# Side-chain replacements in an antibody Fv against SUS1

A helical surface that mixes acidic, basic and nonpolar side chains poses a problem of placement: a binder has to cover the nonpolar groups without burying a charge that has no partner. The site considered here was such a surface on the transcription and mRNA export factor SUS1 from Agaricomycetidae. All structures and effects on binding described here were predicted by computation, and none was measured.

Target sequence: MPSKNDTEALYAQVQRKLVESGEWDRIQLILMNKLNESGWTDDLRHRSKENARDMEPLSFRVLLKGLAPHIQTSIPPAIRKEMMAVIRQYVEKQFE

Starting Fv: VH: DVQLQESGPSLVKPSQTLSLTCSVTGDSSSIYKLSWIRKFPGNRLEYMGYVRKSGRTSYNPSLKSRISITRDTSKNQYYLDLNSVTTEDTATYYCANQSSDYWGQGTLVTVSA VL: DIVLTQSPATLSVTPGNSVSLSCRASQSISFGLHWYQQKSHESPRLLIKYASLRASGIPSRFRGRGRGTRFRLSINSVETEDFGMYFCQQMSTDNHTFGGGTKLEIK

Computed backbone of the complex, before any changes:
Amino acid sequence: MPSKNDTEALYAQVQRKLVESGEWDRIQLILMNKLNESGWTDDLRHRSKENARDMEPLSFRVLLKGLAPHIQTSIPPAIRKEMMAVIRQYVEKQFE
Amino acid sequence: DVQLQESGPSLVKPSQTLSLTCSVTGDSSSIYKLSWIRKFPGNRLEYMGYVRKSGRTSYNPSLKSRISITRDTSKNQYYLDLNSVTTEDTATYYCANQSSDYWGQGTLVTVSA
Amino acid sequence: DIVLTQSPATLSVTPGNSVSLSCRASQSISFGLHWYQQKSHESPRLLIKYASLRASGIPSRFRGRGRGTRFRLSINSVETEDFGMYFCQQMSTDNHTFGGGTKLEIK
């Protein structure tokens, strides 16, 4: 089994390849498109407005902390699966 | 796995409303956007519009005054209504899911007196 | 709206040879372009999504590339089942417009 340090080095290498190739930009575009189409973005916007309504003083950091549990649990499983498939295809292509 | 199937009349008279149904079987809960597309004689495709799971719609501006796309979640059905049709609306009509990896078989609609 | 211009309108090729199809957008769409194949009497078949990602079950001889306004679909070693229409579609705006198509036919 690879050590923690070997795993971290591999992550850094893969991350660098993704950024340098432009694939990171593509992955972000795909994810955002899927989240928008599923209604996730609209739901987050709605919740953000509700949580900010009585906030005084208004603080982005506090607002984000209050929203984090919803963000972590609300991504549709289908989108998560689709995004993993996109990433897998890229990684497999790099190591053929 | 999801299957899509268009149904409706194959012949519609000018000035009438063209009404089609897209029925979804299989993993119907995986659909969060349903699109309608048509193919004219001469092999040209036109995107008509979509409806999202939320009910939000978007229509091709060239059709916006005549088109309505709706859904019935209890029946796993999506609907296309196109008003005031002319012979220029003769086409094969398709529905497709959000990723466009699943399409119905298409249904030819002829608009003729 | 975003106009997609496909060229050439018709492309004749002998099986075994390779071809490249062009799609140009009237404004930048980043990677938001899909490619489809449509054979006579069939529904469109998704080939490439987001400029370069092959859809499930698509042979590796189909390859997409491009970003921004200029996109290409390559087919290496064309097979007899590849003849038919090819369309690009942009996904950057809500009106997901299609290109006019390229007909791939036997030479």

Binder residues are labelled VH or VL and numbered sequentially along each chain, not by an antibody scheme. Residues without a chain label belong to SUS1.

In the starting model, VH Tyr32 lay against Glu37, Ser38 and Ile79, VH Lys33 formed a salt bridge with Glu37, and VH Arg52 met Asn36 and Glu37. VL Phe31, VL Tyr50, VL Ser52 and VL Leu53 surrounded Arg26, with the tyrosine also reaching Ile30 and the leucine Val86. VL Arg54 made a backbone hydrogen bond with Gln89, and framework VL Arg67 paired with Asp25. Each candidate was built on, and compared with, the best design so far, termed the working design.

## VH R52K

VH R52K, in CDR-H2, left the modelled interaction about as strong as before. Arginine had hydrogen-bonded to the Asn36 backbone and rested against Glu37, whereas lysine only grazed Asn36 and Asp42. VH Gln98 took up contact with Glu37, perhaps in compensation. The starting Fv remained the working design.

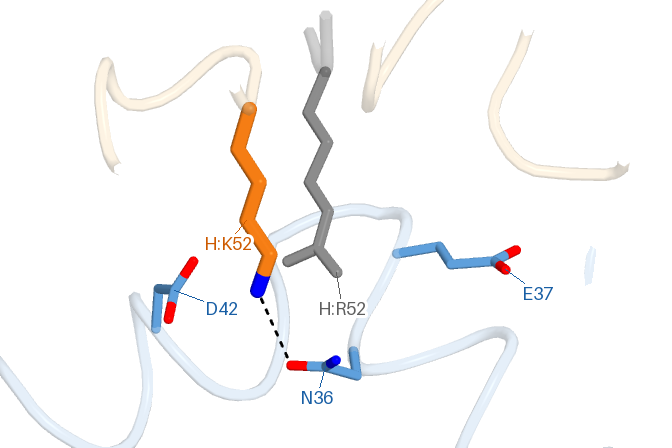
VH R52K, with the old side chain in gray, the new one in orange, and target residues Asn36, Glu37 and Asp42 in blue. Each close-up shows one of several predicted models, with close polar atoms joined by dashes; the discussion ignores those that don't recur across predictions.

## VH R52H and VL Y50W

Combining VH R52H with VL Y50W gave neither a better nor a poorer predicted binder. Histidine hydrogen-bonded to the backbone of Glu37 instead of Asn36. In CDR-L2, tryptophan added contact with Leu29 and Asn33 but lacked the tyrosine's backbone hydrogen bond with Arg26. Gains and losses may have cancelled, and neither replacement was kept.

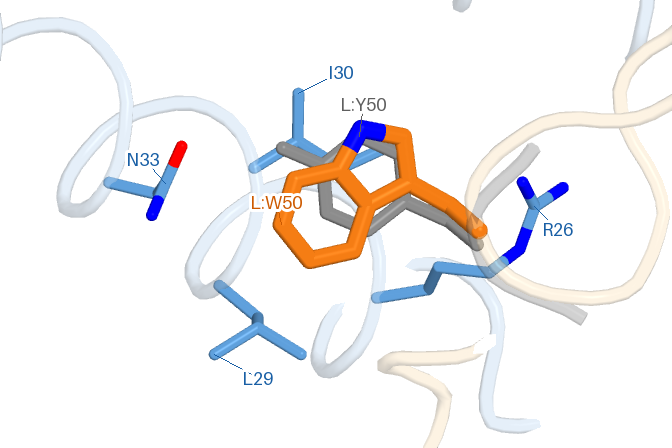
VL Y50W beside Arg26, Leu29, Ile30 and Asn33.

## VL R54P

Predicted binding was essentially unchanged by VL R54P, in CDR-L2. Proline stayed marginally in touch with Gln89 but lost the backbone hydrogen bond, while VH Arg56 gained a salt bridge with Asp42. The bond to Gln89 thus appeared dispensable in this setting. The candidate was set aside.

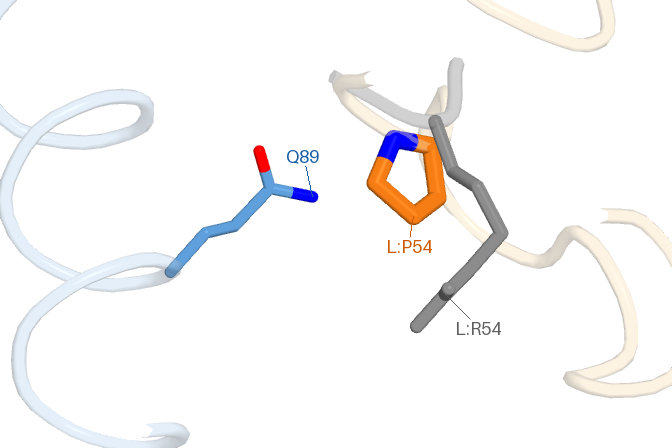
VL R54P beside Gln89.

## VL N95H

The CDR-L3 replacement VL N95H made no appreciable difference to the modelled interaction and was not retained. Neither asparagine nor histidine engaged the target consistently, which probably explained the indifference despite small rearrangements elsewhere.

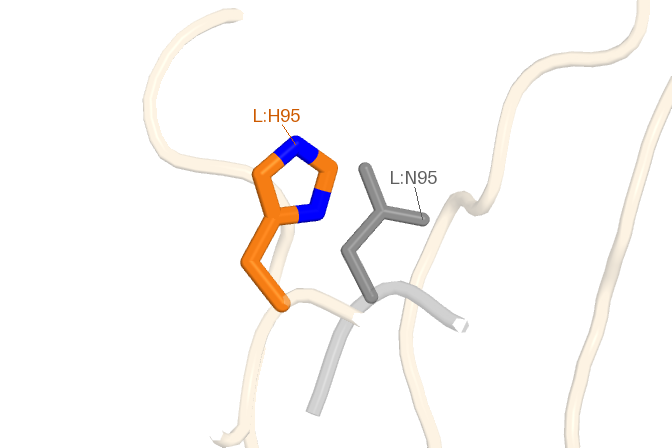
VL N95H, with no target residue near enough to be drawn.

## VH Y32E and VL S52I

The candidate carrying VH Y32E and VL S52I was a poorer predicted binder and was discarded. It could not be placed reliably on the target, so its contacts were unknown. Glutamate in CDR-H1 would have put a negative charge where the aromatic ring had met Glu37, and isoleucine lacked the hydroxyl with which serine could bond to Arg26. Either change could have been responsible.

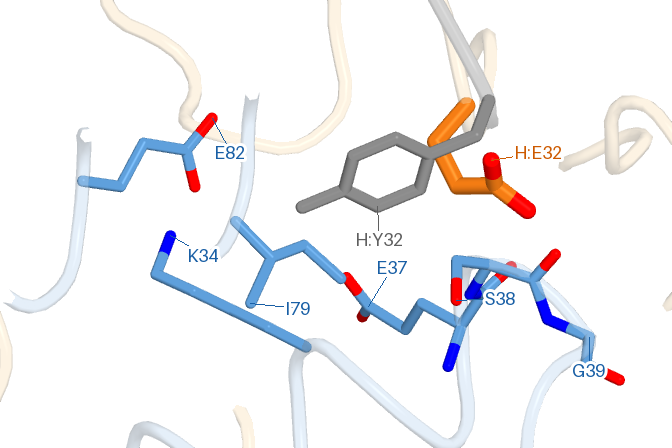
VH Y32E, laid onto the earlier design's pose, among Lys34, Glu37, Ser38, Ile79 and Glu82.

## VL R54Y and VL M91H

With VL R54Y and VL M91H, the modelled interaction became stronger. Tyrosine only brushed Gln89, without the earlier backbone bond, and the CDR-L3 histidine just reached Asn33 and Glu37, where methionine had made no lasting contact. Elsewhere, VH Arg52 gained a salt bridge with Asp42 and VL Tyr50 a hydrogen bond to Asn33, while VH Tyr32 drew away from Glu37 and Ile79. The benefit may therefore have been indirect, and it could not be assigned to either replacement. Both entered the working design.

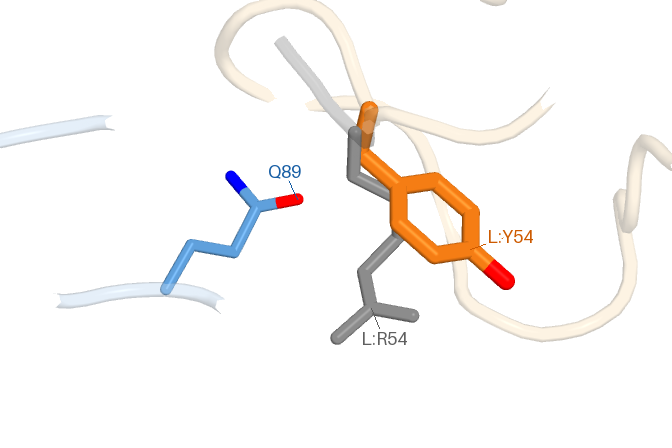
VL R54Y beside Gln89.

## VH R52K and VH Q98K

Pairing VH R52K with the CDR-H3 replacement VH Q98K weakened the modelled interaction. VH Lys52 kept the salt bridge with Asp42 but gave up Asn36 and Glu37 and sat near the like-charged Arg45. VH Lys98 lay against Glu37, as glutamine had, while VH Lys33 lost its pairing with that residue. Poorly placed positive charge was a plausible cause, though the effects were not separated. Neither lysine was kept.

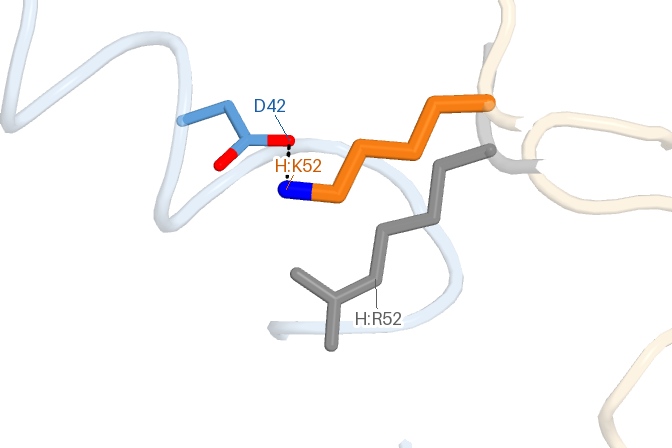
VH R52K beside Asp42, with the old binder laid onto the new pose.

## VH S99P and VL Y54R

VH S99P together with the reversion VL Y54R produced a far poorer predicted binder, which was dropped. No dependable binding geometry emerged. The old contacts did not explain so large a loss, since VH Ser99 had no steady partner and VL Tyr54 only skimmed Gln89. Proline may have distorted CDR-H3, but it was not tested alone.

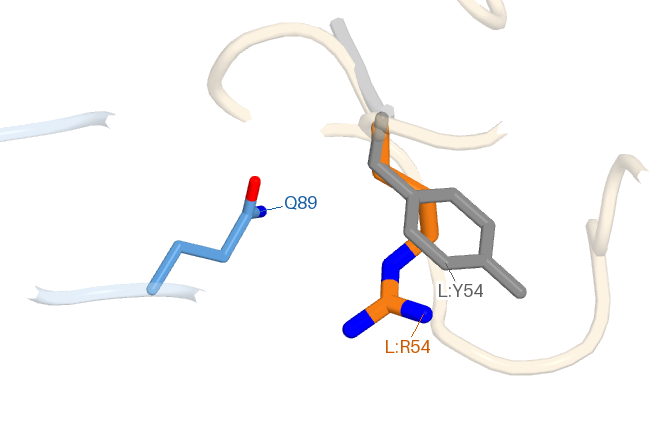
VL Y54R shown with Gln89.

## VH R52H

On its own, VH R52H made the modelled interaction weaker. Histidine again bonded to the Glu37 backbone, giving up arginine's contacts with Asn36 and its salt bridge with Asp42, and the VH Lys33 bridge to Glu37 also disappeared. The same replacement had been tolerated alongside VL Y50W before the Asp42 bridge formed, suggesting that a short, largely neutral side chain now had more to lose. Arginine stayed.

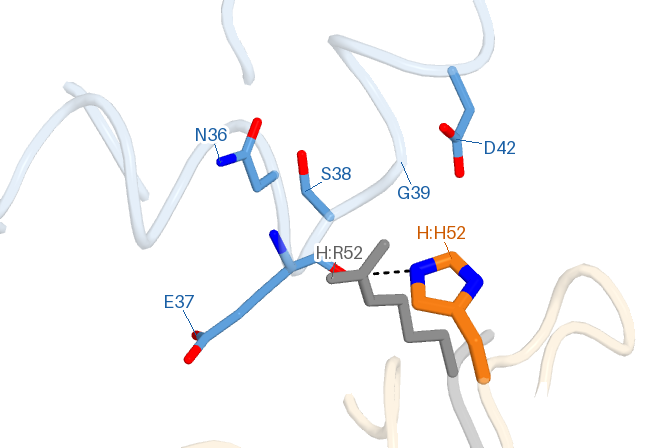
VH R52H near Asn36, Glu37, Ser38, Gly39 and Asp42.

## VH K33V and VL Y54R

The candidate with VH K33V and VL Y54R was predicted to bind about as well as the working design and was not adopted. Valine in CDR-H1 forfeited the salt bridge and scarcely reached Asn36 and Glu37, while VL Arg54 found no regular partner. VH Tyr32 gained contact with Gly39 and a hydrogen bond to Asp42, possibly offsetting the loss. The lysine's salt bridge was apparently not essential.

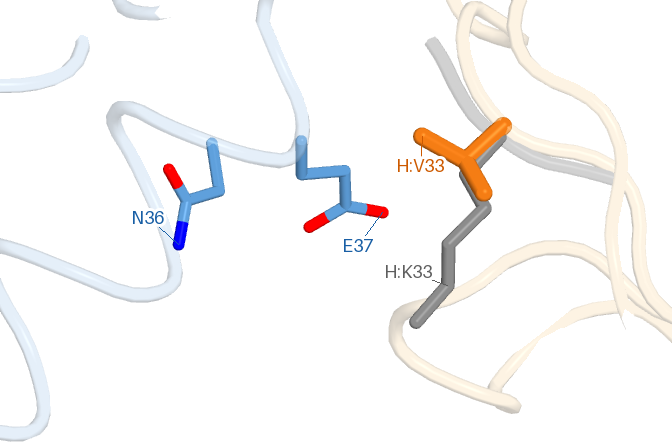
VH K33V beside Asn36 and Glu37, with the old binder laid onto the new pose.

## VH Y32S

The strength of the modelled interaction hardly moved with VH Y32S. In this working design the tyrosine leaned only on Ser38, and serine remained at the fringe of Glu37 and Ser38, so the ring was probably contributing little in that pose. Tyrosine was nonetheless carried forward.

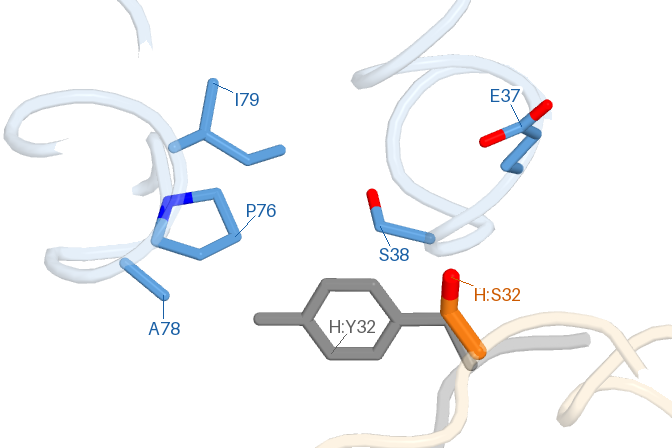
VH Y32S near Glu37, Ser38, Pro76, Ala78 and Ile79.

## VL F31Y

VL F31Y, in CDR-L1, gave a comparable predicted binder. Either ring lay against Arg26, and the added hydroxyl found no partner on the target. VH Tyr32 regained Glu37 while VL Tyr50 lost its bond to Asn33. The working design was left as it was.

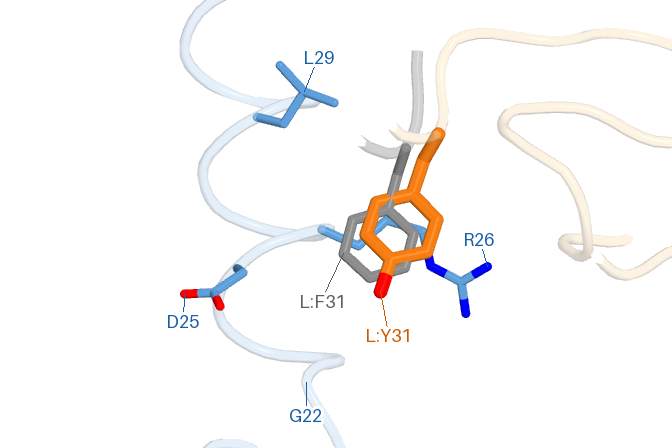
VL F31Y near Gly22, Asp25, Arg26 and Leu29.

## VL S52W

A poorer predicted binder resulted from VL S52W. Serine had hydrogen-bonded to Arg26, whereas tryptophan bonded to Glu23 and spread over Glu23, Arg26 and Tyr90. The Fv shifted, bringing VH Tyr32 onto Glu37, Ile79 and Glu82 but separating VH Arg52 from Asp42 and costing VL Tyr50 contacts with Arg26 and Asn33. A bulky ring may have suited this charged neighbourhood less well than a small polar group, and it was rejected.

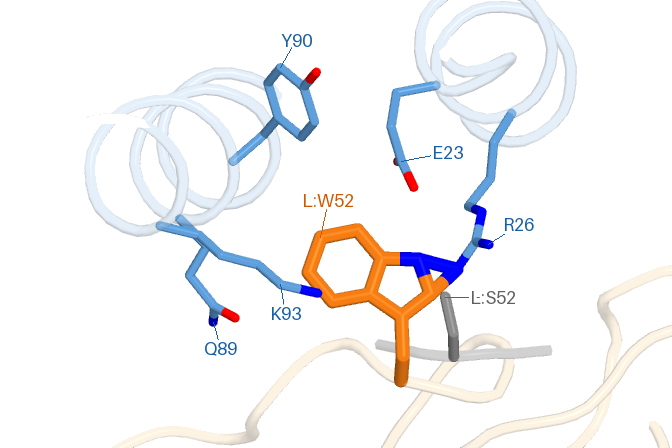
VL S52W among Glu23, Arg26, Gln89, Tyr90 and Lys93.

## VL L53D

The modelled interaction grew weaker with VL L53D. Aspartate formed a salt bridge with Arg26 but surrendered leucine's packing against Arg26 and Val86. The neighbouring VL Ser52 lost its bond to Arg26, and VL Tyr50 lost contacts with Arg26 and Asn33. The new ion pair apparently did not repay the lost nonpolar contact and local disruption, so leucine was retained.

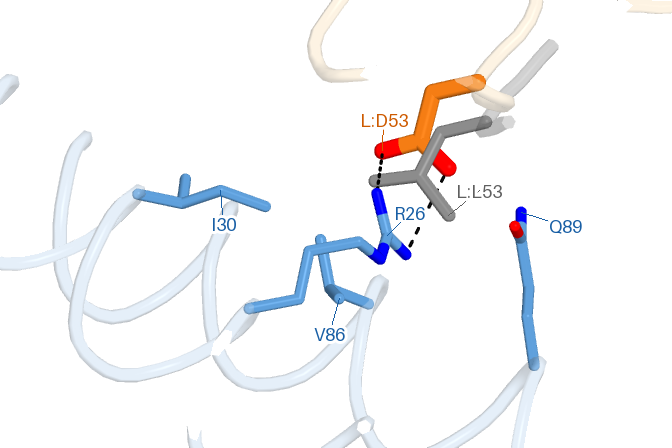
VL L53D among Arg26, Ile30, Val86 and Gln89.

## VL S52D

VL S52D yielded a better predicted binder. In place of serine's hydrogen bond, aspartate formed salt bridges with Arg26 and Lys93. The pose shifted, and the surrounding gains and losses matched those seen with VL S52W, including a hydrogen bond from VH Tyr32 to Glu82 and loss of the Asp42 bridge. Because tryptophan had fared worse with those same changes, the carboxylate between the basic residues was the likelier source of the gain. It joined the working design.

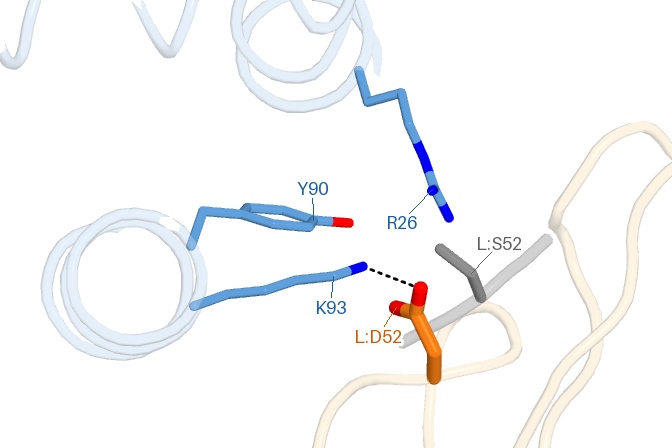
VL S52D beside Arg26, Tyr90 and Lys93.

## VL L53V and VL Y54S

Introducing VL L53V and VL Y54S weakened the modelled interaction. Leucine by now lay against Val86, Gln89 and Tyr90, and the shorter valine no longer reached Gln89. Serine preserved the backbone hydrogen bond that tyrosine made with Gln89 in this pose. Reduced packing may have mattered, but removal of the aromatic ring could not be excluded as a cause. Neither replacement was kept.

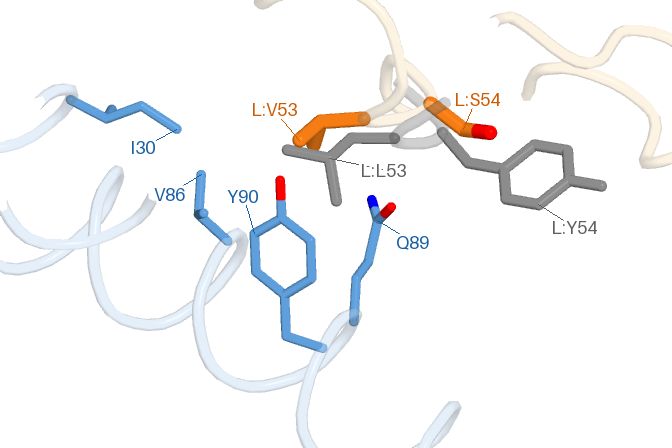
VL L53V and VL Y54S near Ile30, Val86, Gln89 and Tyr90.

## VH S30N and VH S99D

With VH S30N and VH S99D, the candidate was a much poorer predicted binder and was discarded. Asparagine in CDR-H1 made fuller contact with Ala78 than serine had. VH Ser99 had been hydrogen-bonded to Glu82, whereas aspartate lost that bond and sat close to the negative Glu37. VH Tyr32 also lost Glu37, Ile79 and Glu82. Charge repulsion was the most natural explanation, although neither replacement was examined alone.

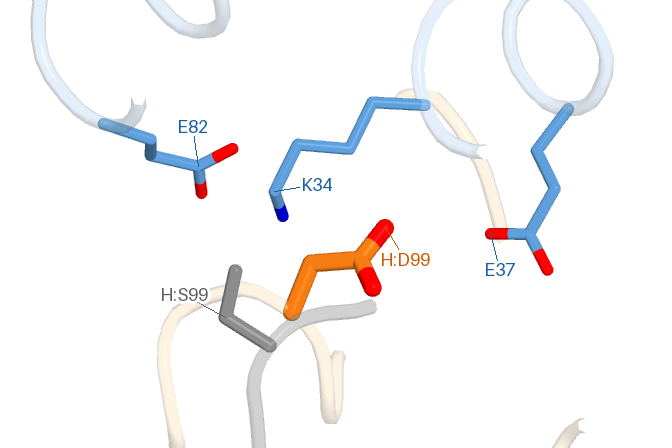
VH S99D near Lys34, Glu37 and Glu82.

## VL G32W

VL G32W, in CDR-L1, strengthened the modelled interaction. Glycine had made no sustained contact, whereas the indole covered Leu29, Ile30 and Asn33, and VL Tyr50 gained a hydrogen bond to Lys34. The ring probably filled vacant space over a largely nonpolar stretch of helix. It was taken into the working design.

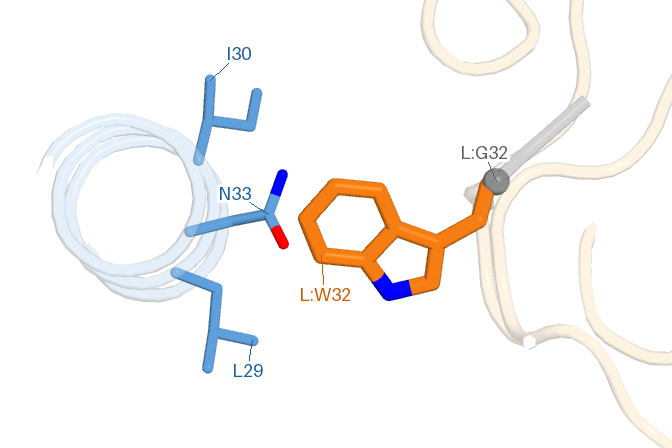
VL G32W beside Leu29, Ile30 and Asn33.

## The resulting design

The best design overall carried VL G32W, S52D, R54Y and M91H, with VH unchanged. It was a far better predicted binder than the starting Fv, and its interface was modelled with confidence.

Final sequence: VH: DVQLQESGPSLVKPSQTLSLTCSVTGDSSSIYKLSWIRKFPGNRLEYMGYVRKSGRTSYNPSLKSRISITRDTSKNQYYLDLNSVTTEDTATYYCANQSSDYWGQGTLVTVSA VL: DIVLTQSPATLSVTPGNSVSLSCRASQSISFWLHWYQQKSHESPRLLIKYADLYASGIPSRFRGRGRGTRFRLSINSVETEDFGMYFCQQHSTDNHTFGGGTKLEIK

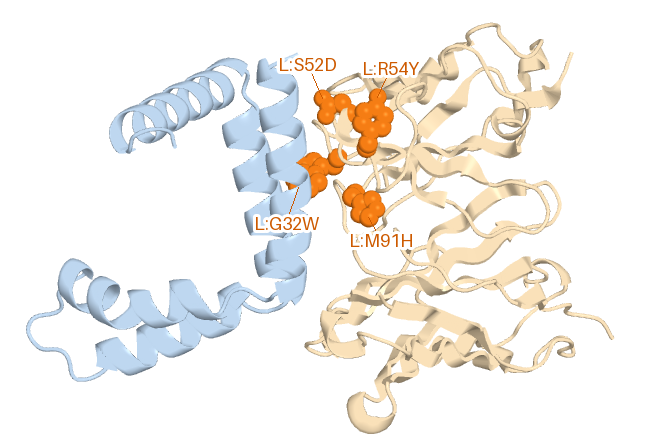
The whole final complex, with SUS1 in pale blue, the Fv in pale orange and the side chains that differ from the start as orange spheres.

## What the predictions favored at this site

On the VL side, the clearest preferences were for a large aromatic residue at VL 32, covering Leu29 and Ile30 alongside VL Phe31, and a small acidic residue at VL 52, between Arg26 and Lys93. The adjacent VL 53 was best served by leucine against Val86, Gln89 and Tyr90, so the acid had to be placed precisely. VL Tyr50 linked Ile30 and Lys34. VL Tyr54 and VL His91 were favored as a pair, with their separate contributions unresolved.

VH faced an acidic region. In the final model, VH Tyr32, VH Gln98 and VH Ser99 offered neutral hydrogen-bonding groups to Glu82, while VH Lys33 and VH Arg52 met Glu37. No alternative improved on these residues, although VH 32, 33 and 52 each tolerated replacement in some setting.

The predictions disfavored a bulky ring at VL 52, an acid at VL 53, and histidine at VH 52 when arginine there reached Asp42. With less certainty, because the replacements came in pairs, they also argued against acids at VH 32 or VH 99, lysine at VH 98, proline at VH 99, and shrinking VL 53 and VL 54 together.